# Changing a minibinder residue by residue against a bacterial PIN-family protein

A tyrosine on one of the target's helices offered the binder a broad ring to lean on, with a hydroxyl at its edge. The target was a putative toxin component of a bacterial toxin-antitoxin system, from the PIN family, and the binder was a 65-residue, three-helix miniprotein. Nothing here was measured: all structures and outcomes were computed.

Target sequence: MLIVLDTSVLVAAMRSRSGASHHLLRQLPSPKFRPALSVALYMEWQAVLTRPEHVPAGVDVAQMQGFLRYLASLAHLQDVYYLWRPFLRDADDDMVLECAVASASRYIITHNTRDFRGTSAFGIQALTPAEFLNLLESTP

Starting binder: HLSDEEVDKAWEKTVKEIENMDEDVDLWGAFFGYSEEKLEIAKEIVKNNPELKKFMKKVLESYRR

In silico complex, binder last:
């Protein structure tokens, strides 16, 4: 199944090796799920994850970019032809939704599910990484 | 707008930088379990992915170069 990873998931995964975000990313490549990724979302990932407050000590920009390219190499690379007017409160969240709609992804994975409450109108559900991991364990 | 030759040169530089990645960096060790074998597999996945090369061309063009 296809999902979209919100940038908050990547940030949390870099901050903690014991958290649900880190465990989810370690499952890739997975036979159960695959991230969908647009150019706009990739650029957001790179812009956020190279900020000093989000980069782990001892990691430089090239190493972070290399990891993001690896994630992109595993992803379903989705062209997005239509950019919606703001639908959600935050335009950065609209970019995640646009990727999910264009790719027909089932879930948006985020730590901020309240920011995505309206996505059910598109048949897309927002889940935390922990909720998604629980869902995967119940799927054969 | 980048030519095919410019894209190929940028991609070759990217491959060379990826080859020089080190599993001792905590980021890579954390995700690959400090396994040199898993890191080498990941490098090959990146290097041999033509869809990723096309995607990264679009990313590079989006940065204004």
């Amino acid at each position: 199944m296809l999902i979209v990873l919100d940038t908050s998931v990547l940030v949390a995964a870099m901050r903690s090796r014991s958290g649900a975000s880190h465990h989810l990313l370690r499952q890739l490549p997975s036979p159960k799920f695959r991230p969908a990724l647009s150019v706009a979302l990739y650029m957001e990932w790179q812009a956020v994850l190279t900020r000093p407050e989000h980069v782990p000590a001892g990691v430089d920009v090239a190493q972070m970019q290399g990891f993001l390219r690896y994630l992109a190499s595993l992803a379903h690379l989705q062209d997005v032809y239509y950019l919606w007017r703001p639908f959600l409160r935050d335009a950065d969240d609209d970019m995640v939704l646009e990727c999910a709609v264009a790719s027909a992804s089932r879930y948006i994975i985020t730590h901020n599910t309240r920011d995505f409450r309206g996505t059910s109108a598109f048949g897309i559900q927002a889940l935390t990484p922990a909720e998604f991991l629980n869902l995967l364990e119940s799927t054969p | 707008h980048l030519s095919d030759e410019e894209v190929d040169k940028a991609w070759e530089k990217t491959v060379k930088e990826i080859e020089n990645m080190d599993e001792d960096v905590d980021l890579w060790g954390a995700f690959f379990g400090y396994s040199e074998e898993k890191l080498e597999i990941a490098k090959e996945i990146v290097k041999n992915n033509p869809e990723l090369k096309k995607f990264m061309k679009k990313v590079l063009e989006s940065y204004r170069r």

That tyrosine, target Y70, lay against binder F32, A42 and V46. On the binder's first helix, F31 sat among target M14, H22, L25, R26 and F67. On its third, F55 occupied a pocket formed by target L37, S38, V39, Y42 and L77. A script made each variant from the parent sequence, meaning the best design up to that point.

## F55V

The predicted effect of F55V on binding was strongly unfavorable. The phenylalanine had reached across the pocket from target L37 and V39 to Y42 and L77, and the variant had no reliable bound pose. Valine is hydrophobic too, but was probably too short to fill that space.

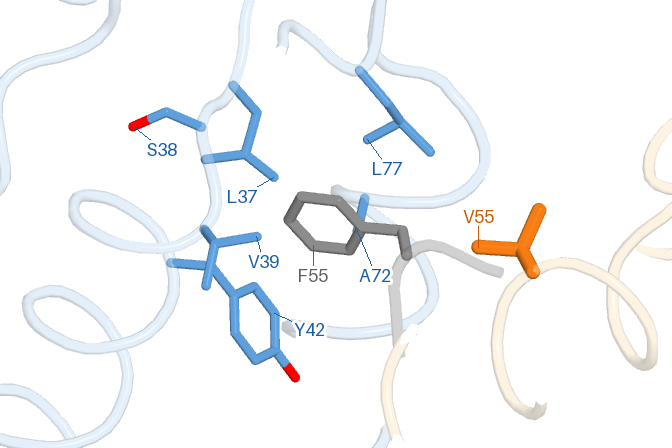
F55V overlaid on the parent's pose, with the old side chain gray, the new one orange and target residues, including V39, Y42 and L77, blue. Only one of the repeated predictions is pictured each time, with dashes for its possible hydrogen bonds; a bond that most other predictions lack is treated as absent in the text.

## F55S

When introduced into this binder, F55S impaired predicted binding. The variant could not be placed on the target with any certainty. Serine is small and polar, so it presumably gave up the ring's packing and brought a hydroxyl into largely nonpolar surroundings.

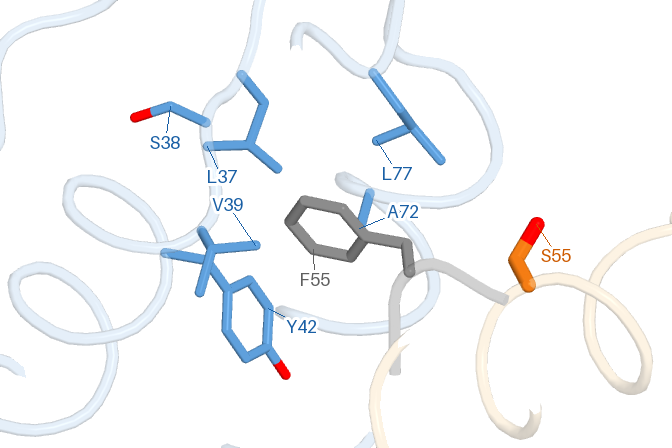
F55S overlaid on the parent's pose among target L37, V39, Y42 and L77.

## F32R and S62D

The prediction was that F32R with S62D greatly weakened binding. Binder F32 had rested on target Y70, and S62, in the third helix, on target M43. No dependable complex emerged. Placing charges against an aromatic ring and a methionine may have been costly, though the two effects could not be separated.

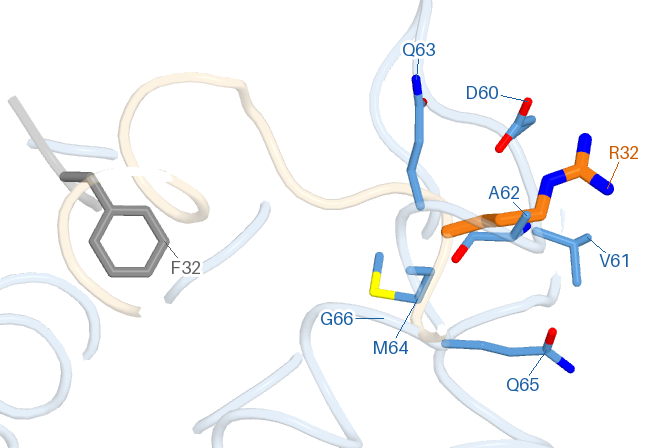
F32R overlaid on the parent's pose, with target residues D60 through G66.

## F32K

For F32K, the computed binding outlook was negative. The lysine's contacts were uncertain, but this single change showed that position 32 mattered in its own right. A flexible, charged chain was probably a poor substitute for the flat, nonpolar ring that had met target Y70.

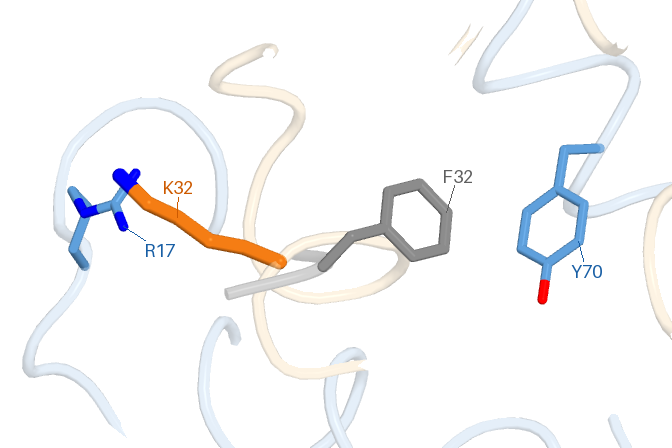
F32K with target R17 and Y70.

## T14Y and M21Q

Incorporating T14Y and M21Q, both in the first helix, left expected affinity about the same. Binder Y14 kept the threonine's contact with target R69 and added a hydrogen bond to it. Binder M21 had only grazed target A62 and G66, and Q21 found no lasting partner. Elsewhere, binder W28 gained a hydrogen bond to the target's G66 backbone. The new bonds brought no clear benefit, and the parent sequence stayed.

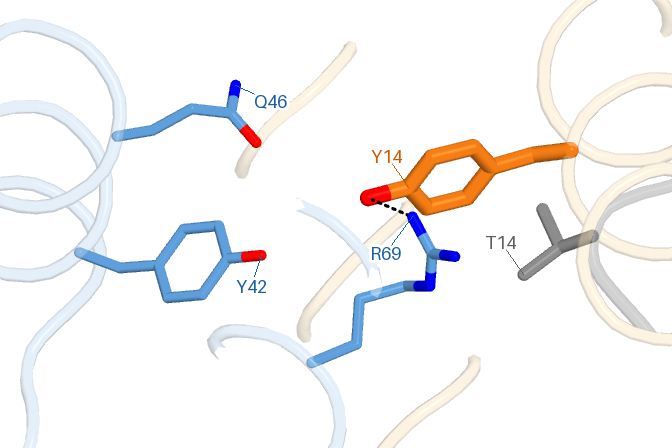
T14Y with target Y42, Q46 and R69.

## A42Y and F55V

When A42Y and F55V were introduced, the modelled complex was much weaker. Binder A42, in the second helix, had sat against target Y70, where a tyrosine might have been too bulky, but no trustworthy pose was available to check. F55V had been very damaging alone, so the pair taught little about position 42.

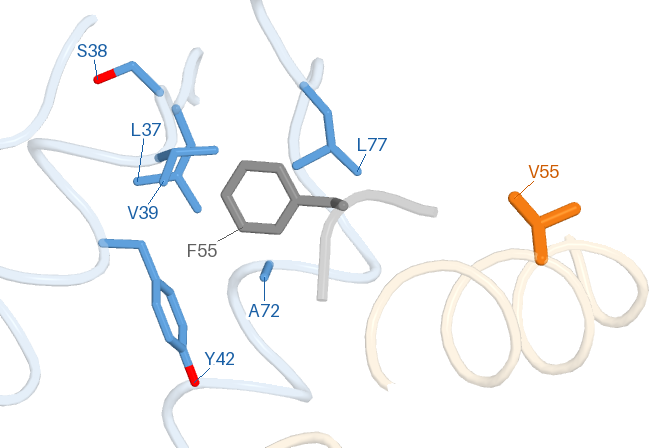
F55V from this pair, overlaid on the parent's pose near target V39, Y42 and L77.

## F32E and F55V

The computed effect of F32E with F55V was strongly unfavorable. The pair removed both the ring on target Y70 and the ring beside target Y42 and L77, leaving the binder's placement unresolved. F55V could have explained the loss by itself, so any added cost of the glutamate remained unknown.

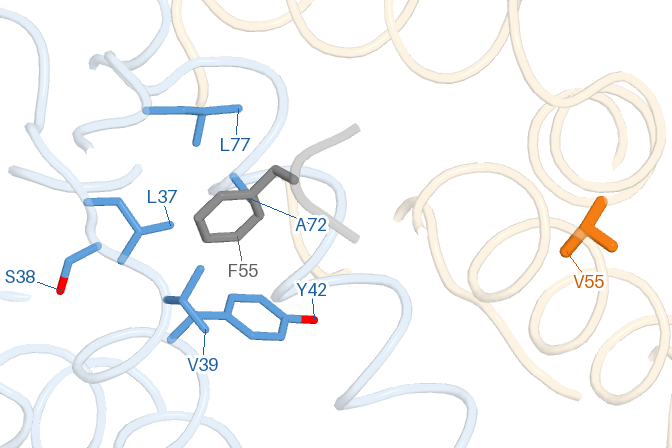
F55V overlaid on the parent's pose beside target L37, Y42, A72 and L77.

## T14V and M21L

In this binder, T14V and M21L had no clear effect on predicted binding. Valine, similar in shape to threonine, still touched target R69, while L21 traded the methionine's glancing contacts for packing against target Q63. Binder F31 shifted from target L25 and F67 toward R17 and P56, and binder F32 left target Y70. Gains and losses apparently balanced, and neither change was kept.

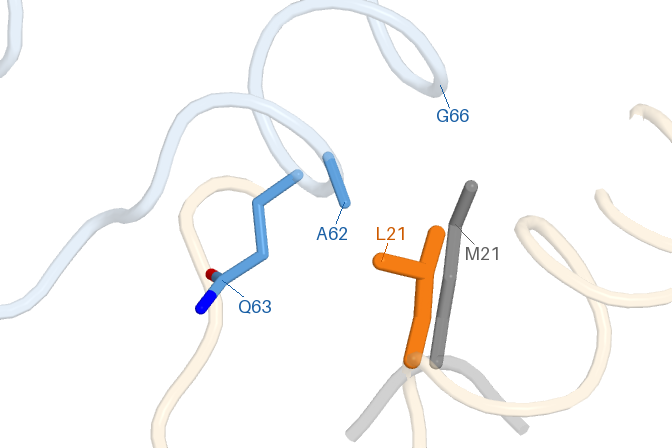
M21L with target A62, Q63 and G66.

## A42D and S62F

The expectation for A42D with S62F was weaker binding. No convincing pose showed what became of the old contacts with target Y70 and M43, respectively. Aspartate may have paid a price for shedding water beside the tyrosine ring, or phenylalanine may have crowded the methionine.

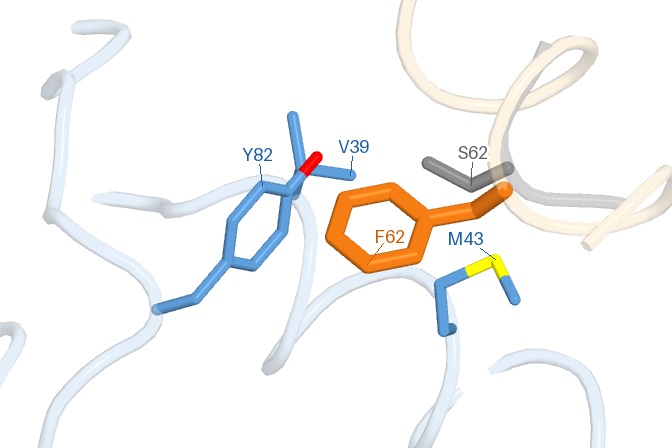
S62F with target V39, M43 and Y82.

## F31L and G33T

The modelled outlook for F31L with G33T was negative. Binder F31 had nestled between target M14, H22, F67 and their neighbors, while G33, in the following loop, only brushed target R26. The new contacts could not be established. Leucine might have covered the patch less well, or threonine might have resisted a turn that glycine allowed.

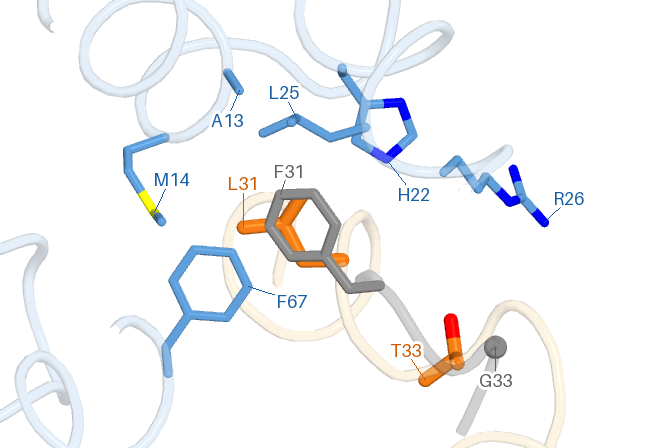
F31L and G33T with target M14, H22, L25, R26 and F67.

## V46E

Incorporating V46E reduced predicted affinity. The valine had given the binder's second helix a compact, nonpolar contact with target Y70, and the variant settled into no clear arrangement. A carboxylate prefers water or a positive partner, and the face of a tyrosine probably offered little in exchange.

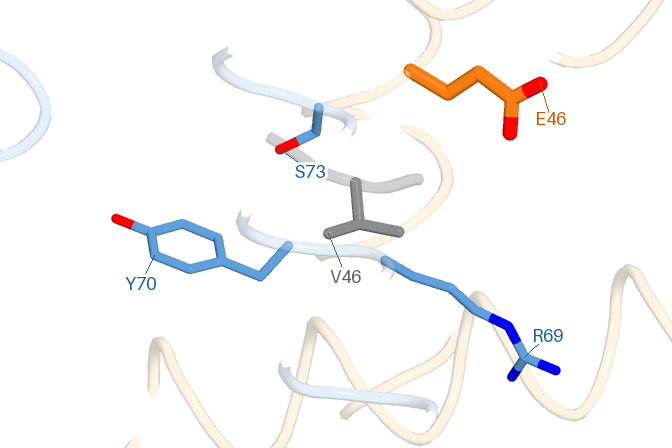
V46E overlaid on the parent's pose near target R69, Y70 and S73.

## A30D and Y63L

With A30D and Y63L introduced, the computed complex was about as tight as before. Binder A30 had lain against target R17, but D30 hardly reached it and formed no salt bridge despite the opposite charge. Near the binder's end, L63 kept the contact with target M43 and lost the tyrosine's hydrogen bond to target Q46. That bond seemed dispensable in this pairing. The starting design remained the parent sequence.

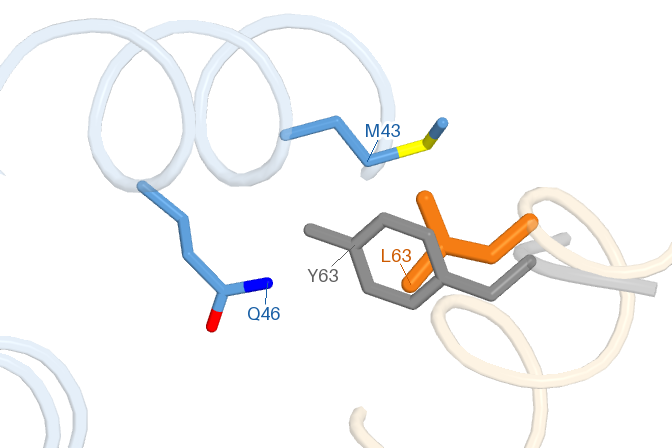
Y63L with target M43 and Q46.

## F32V and F55Y

The predicted effect of F32V with F55Y was heavily unfavorable, and no credible pose was found. Valine shortened the side chain that had met target Y70, while tyrosine added a hydroxyl to the ring enclosed by target L37, V39 and L77. Burying a hydroxyl without a partner can be expensive, but either change could have caused the loss.

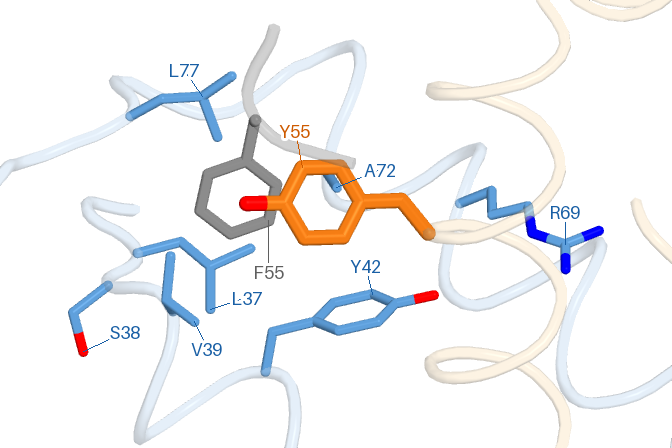
F55Y overlaid on the parent's pose among target L37, V39, Y42 and L77.

## A30P

When introduced into this binder, A30P improved predicted binding. Where alanine had simply touched target R17, the proline's backbone accepted a hydrogen bond from it. The neighboring rings also rearranged. Binder F31 left target L25 and F67, gaining contact with R17 and a backbone hydrogen bond to H22, while binder F32 moved from target Y70 to the patch around M14.

Proline restricts the backbone, and it may have reshaped the end of the first helix to present both rings to that patch. This variant became the parent sequence.

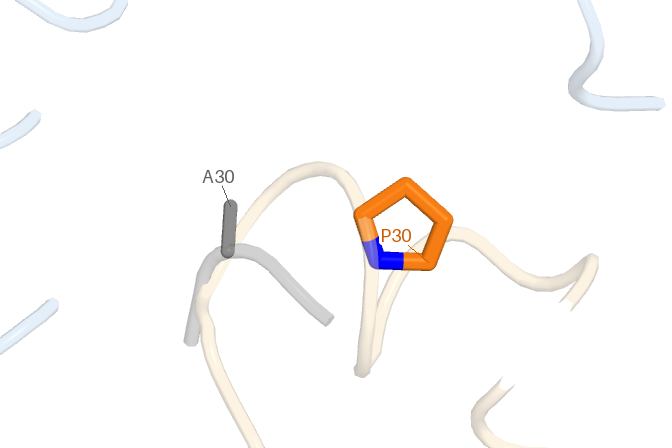
A30P, with the earlier binder overlaid on the variant's pose and no target residue near enough to be drawn.

## M21L and W28F

The prediction for M21L with W28F was weaker binding. In the new parent sequence, M21 lay against target Q63 and G66, and W28 against target F67 and Y70. Leucine only skimmed G66, and the smaller ring of phenylalanine kept F67 but lost Y70. Either loss of reach might have loosened the first helix.

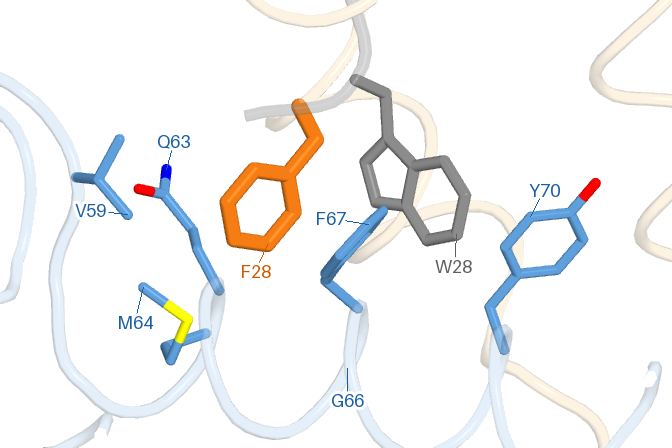
W28F with target Q63, G66, F67 and Y70.

## M21T

For M21T, the computed outlook was sharply negative. The methionine's contacts with target Q63 and G66 gave way to an ill-defined pose. Glutamine and leucine had been tolerated here in paired changes before A30P, so methionine was not always required. Threonine, which is shorter and branches next to the backbone, may have both fallen short of the target and destabilized the helix.

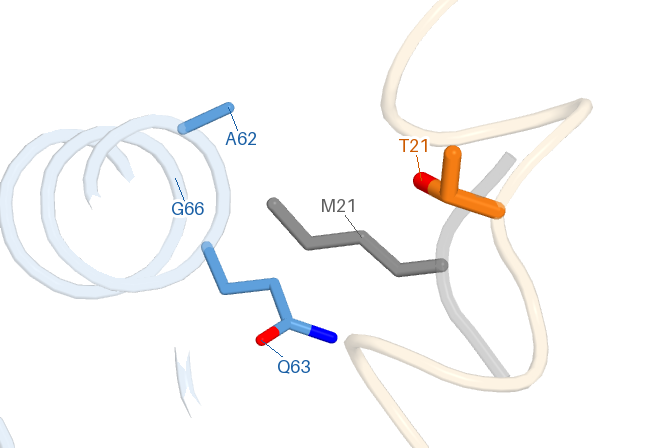
M21T with target A62, Q63 and G66.

## I18L

Incorporating I18L lowered expected affinity. Isoleucine in the first helix had fitted against target G66, which leucine scarcely met. Farther along, binder P30 lost its hydrogen bond to target R17, and binder F32 lost target M14 and H22. Moving a side-chain branch was apparently enough to alter how the helix sat.

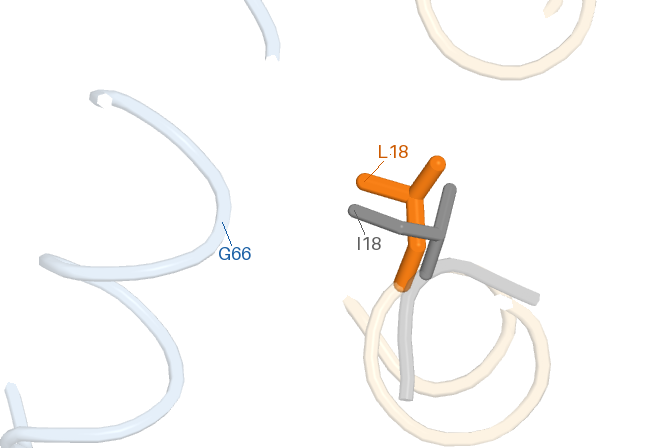
I18L with target G66.

## F31Y and F32L

When F31Y and F32L were introduced, the predicted complex was weaker. Binder Y31 retained most of the old contacts, including the backbone hydrogen bond to target H22, but lost target A13. Binder F32 had spanned target M14, H22, L25, R26 and F67, whereas L32 reached only F67. That made the leucine the likelier cause, although neither change was tested alone.

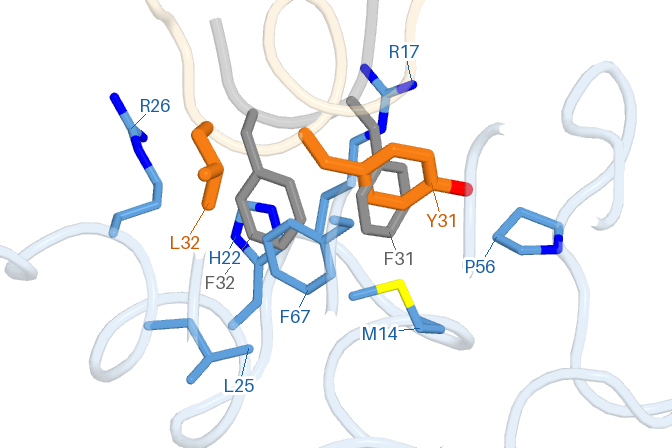
F31Y and F32L with target M14, R17, H22, R26 and F67.

## E12D and L52V

The computed effect of E12D with L52V was strongly favorable. Position 12, in the binder's first helix, had no persistent target contact before or after. In the third helix, L52 had touched target A72 and S73, and V52 kept only S73.

The first helix meanwhile changed its footing. Binder E17 and M21 met target R69, and binder D24 met target G66, while binder T14, I18 and L27 let go of target R69, G66 and V59, respectively. A smaller residue at 52 may have let the helices settle differently, but the local contacts did not explain the gain, and neither change could be credited alone. Both were carried forward.

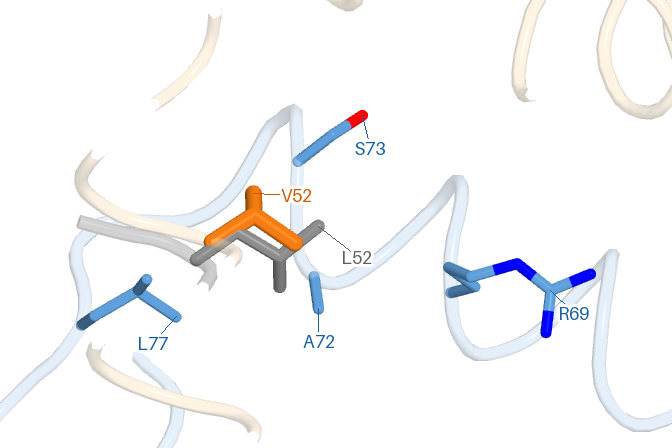
L52V with target R69, A72, S73 and L77.

## The resulting design: E12D, A30P and L52V

The best design overall combined E12D, A30P and L52V. It was predicted to bind far better than the starting binder, and its interface was modelled with confidence.

Final binder: HLSDEEVDKAWDKTVKEIENMDEDVDLWGPFFGYSEEKLEIAKEIVKNNPEVKKFMKKVLESYRR

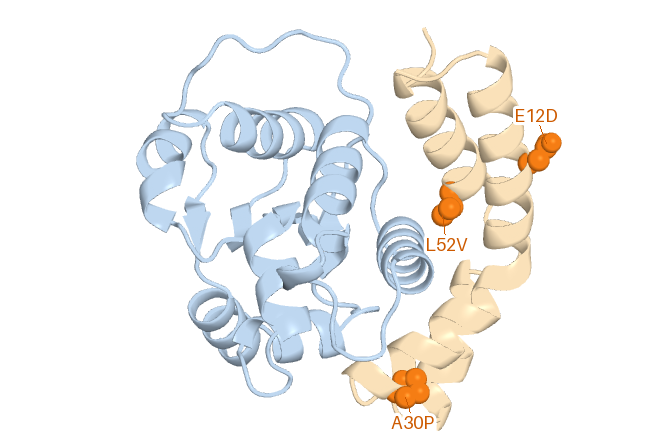
The whole final complex, with the target pale blue, the binder pale orange and the side chains from E12D, A30P and L52V as orange spheres.

## What the predictions favored

The predictions favored aromatic anchors in separate hydrophobic patches. Binder F55 filled the pocket around target L37, V39, Y42 and L77, while binder W28, F31 and F32 covered the surface around target M14, H22 and F67. Every variant that replaced one of these rings fared worse, although only positions 32 and 55 were tested singly.

Between the patches, small nonpolar side chains at binder 42 and 46 appeared to suit target Y70. Polar contacts bordered the final modelled interface, with salt bridges from binder E17 and D24 to target R69 and from binder K58 to target D79, none of them tested directly. Shape also seemed to count: the preferred binder had proline at 30, isoleucine at 18, methionine at 21, and valine at 52 together with aspartate at 12.

The predictions argued against shrinking the anchor rings, putting charge at binder 32 or 46, and using threonine at 21. They also gave no reason to prize an extra hydrogen bond for its own sake. What they favored was a binder that kept its rings and held them snugly against the target's nonpolar surfaces.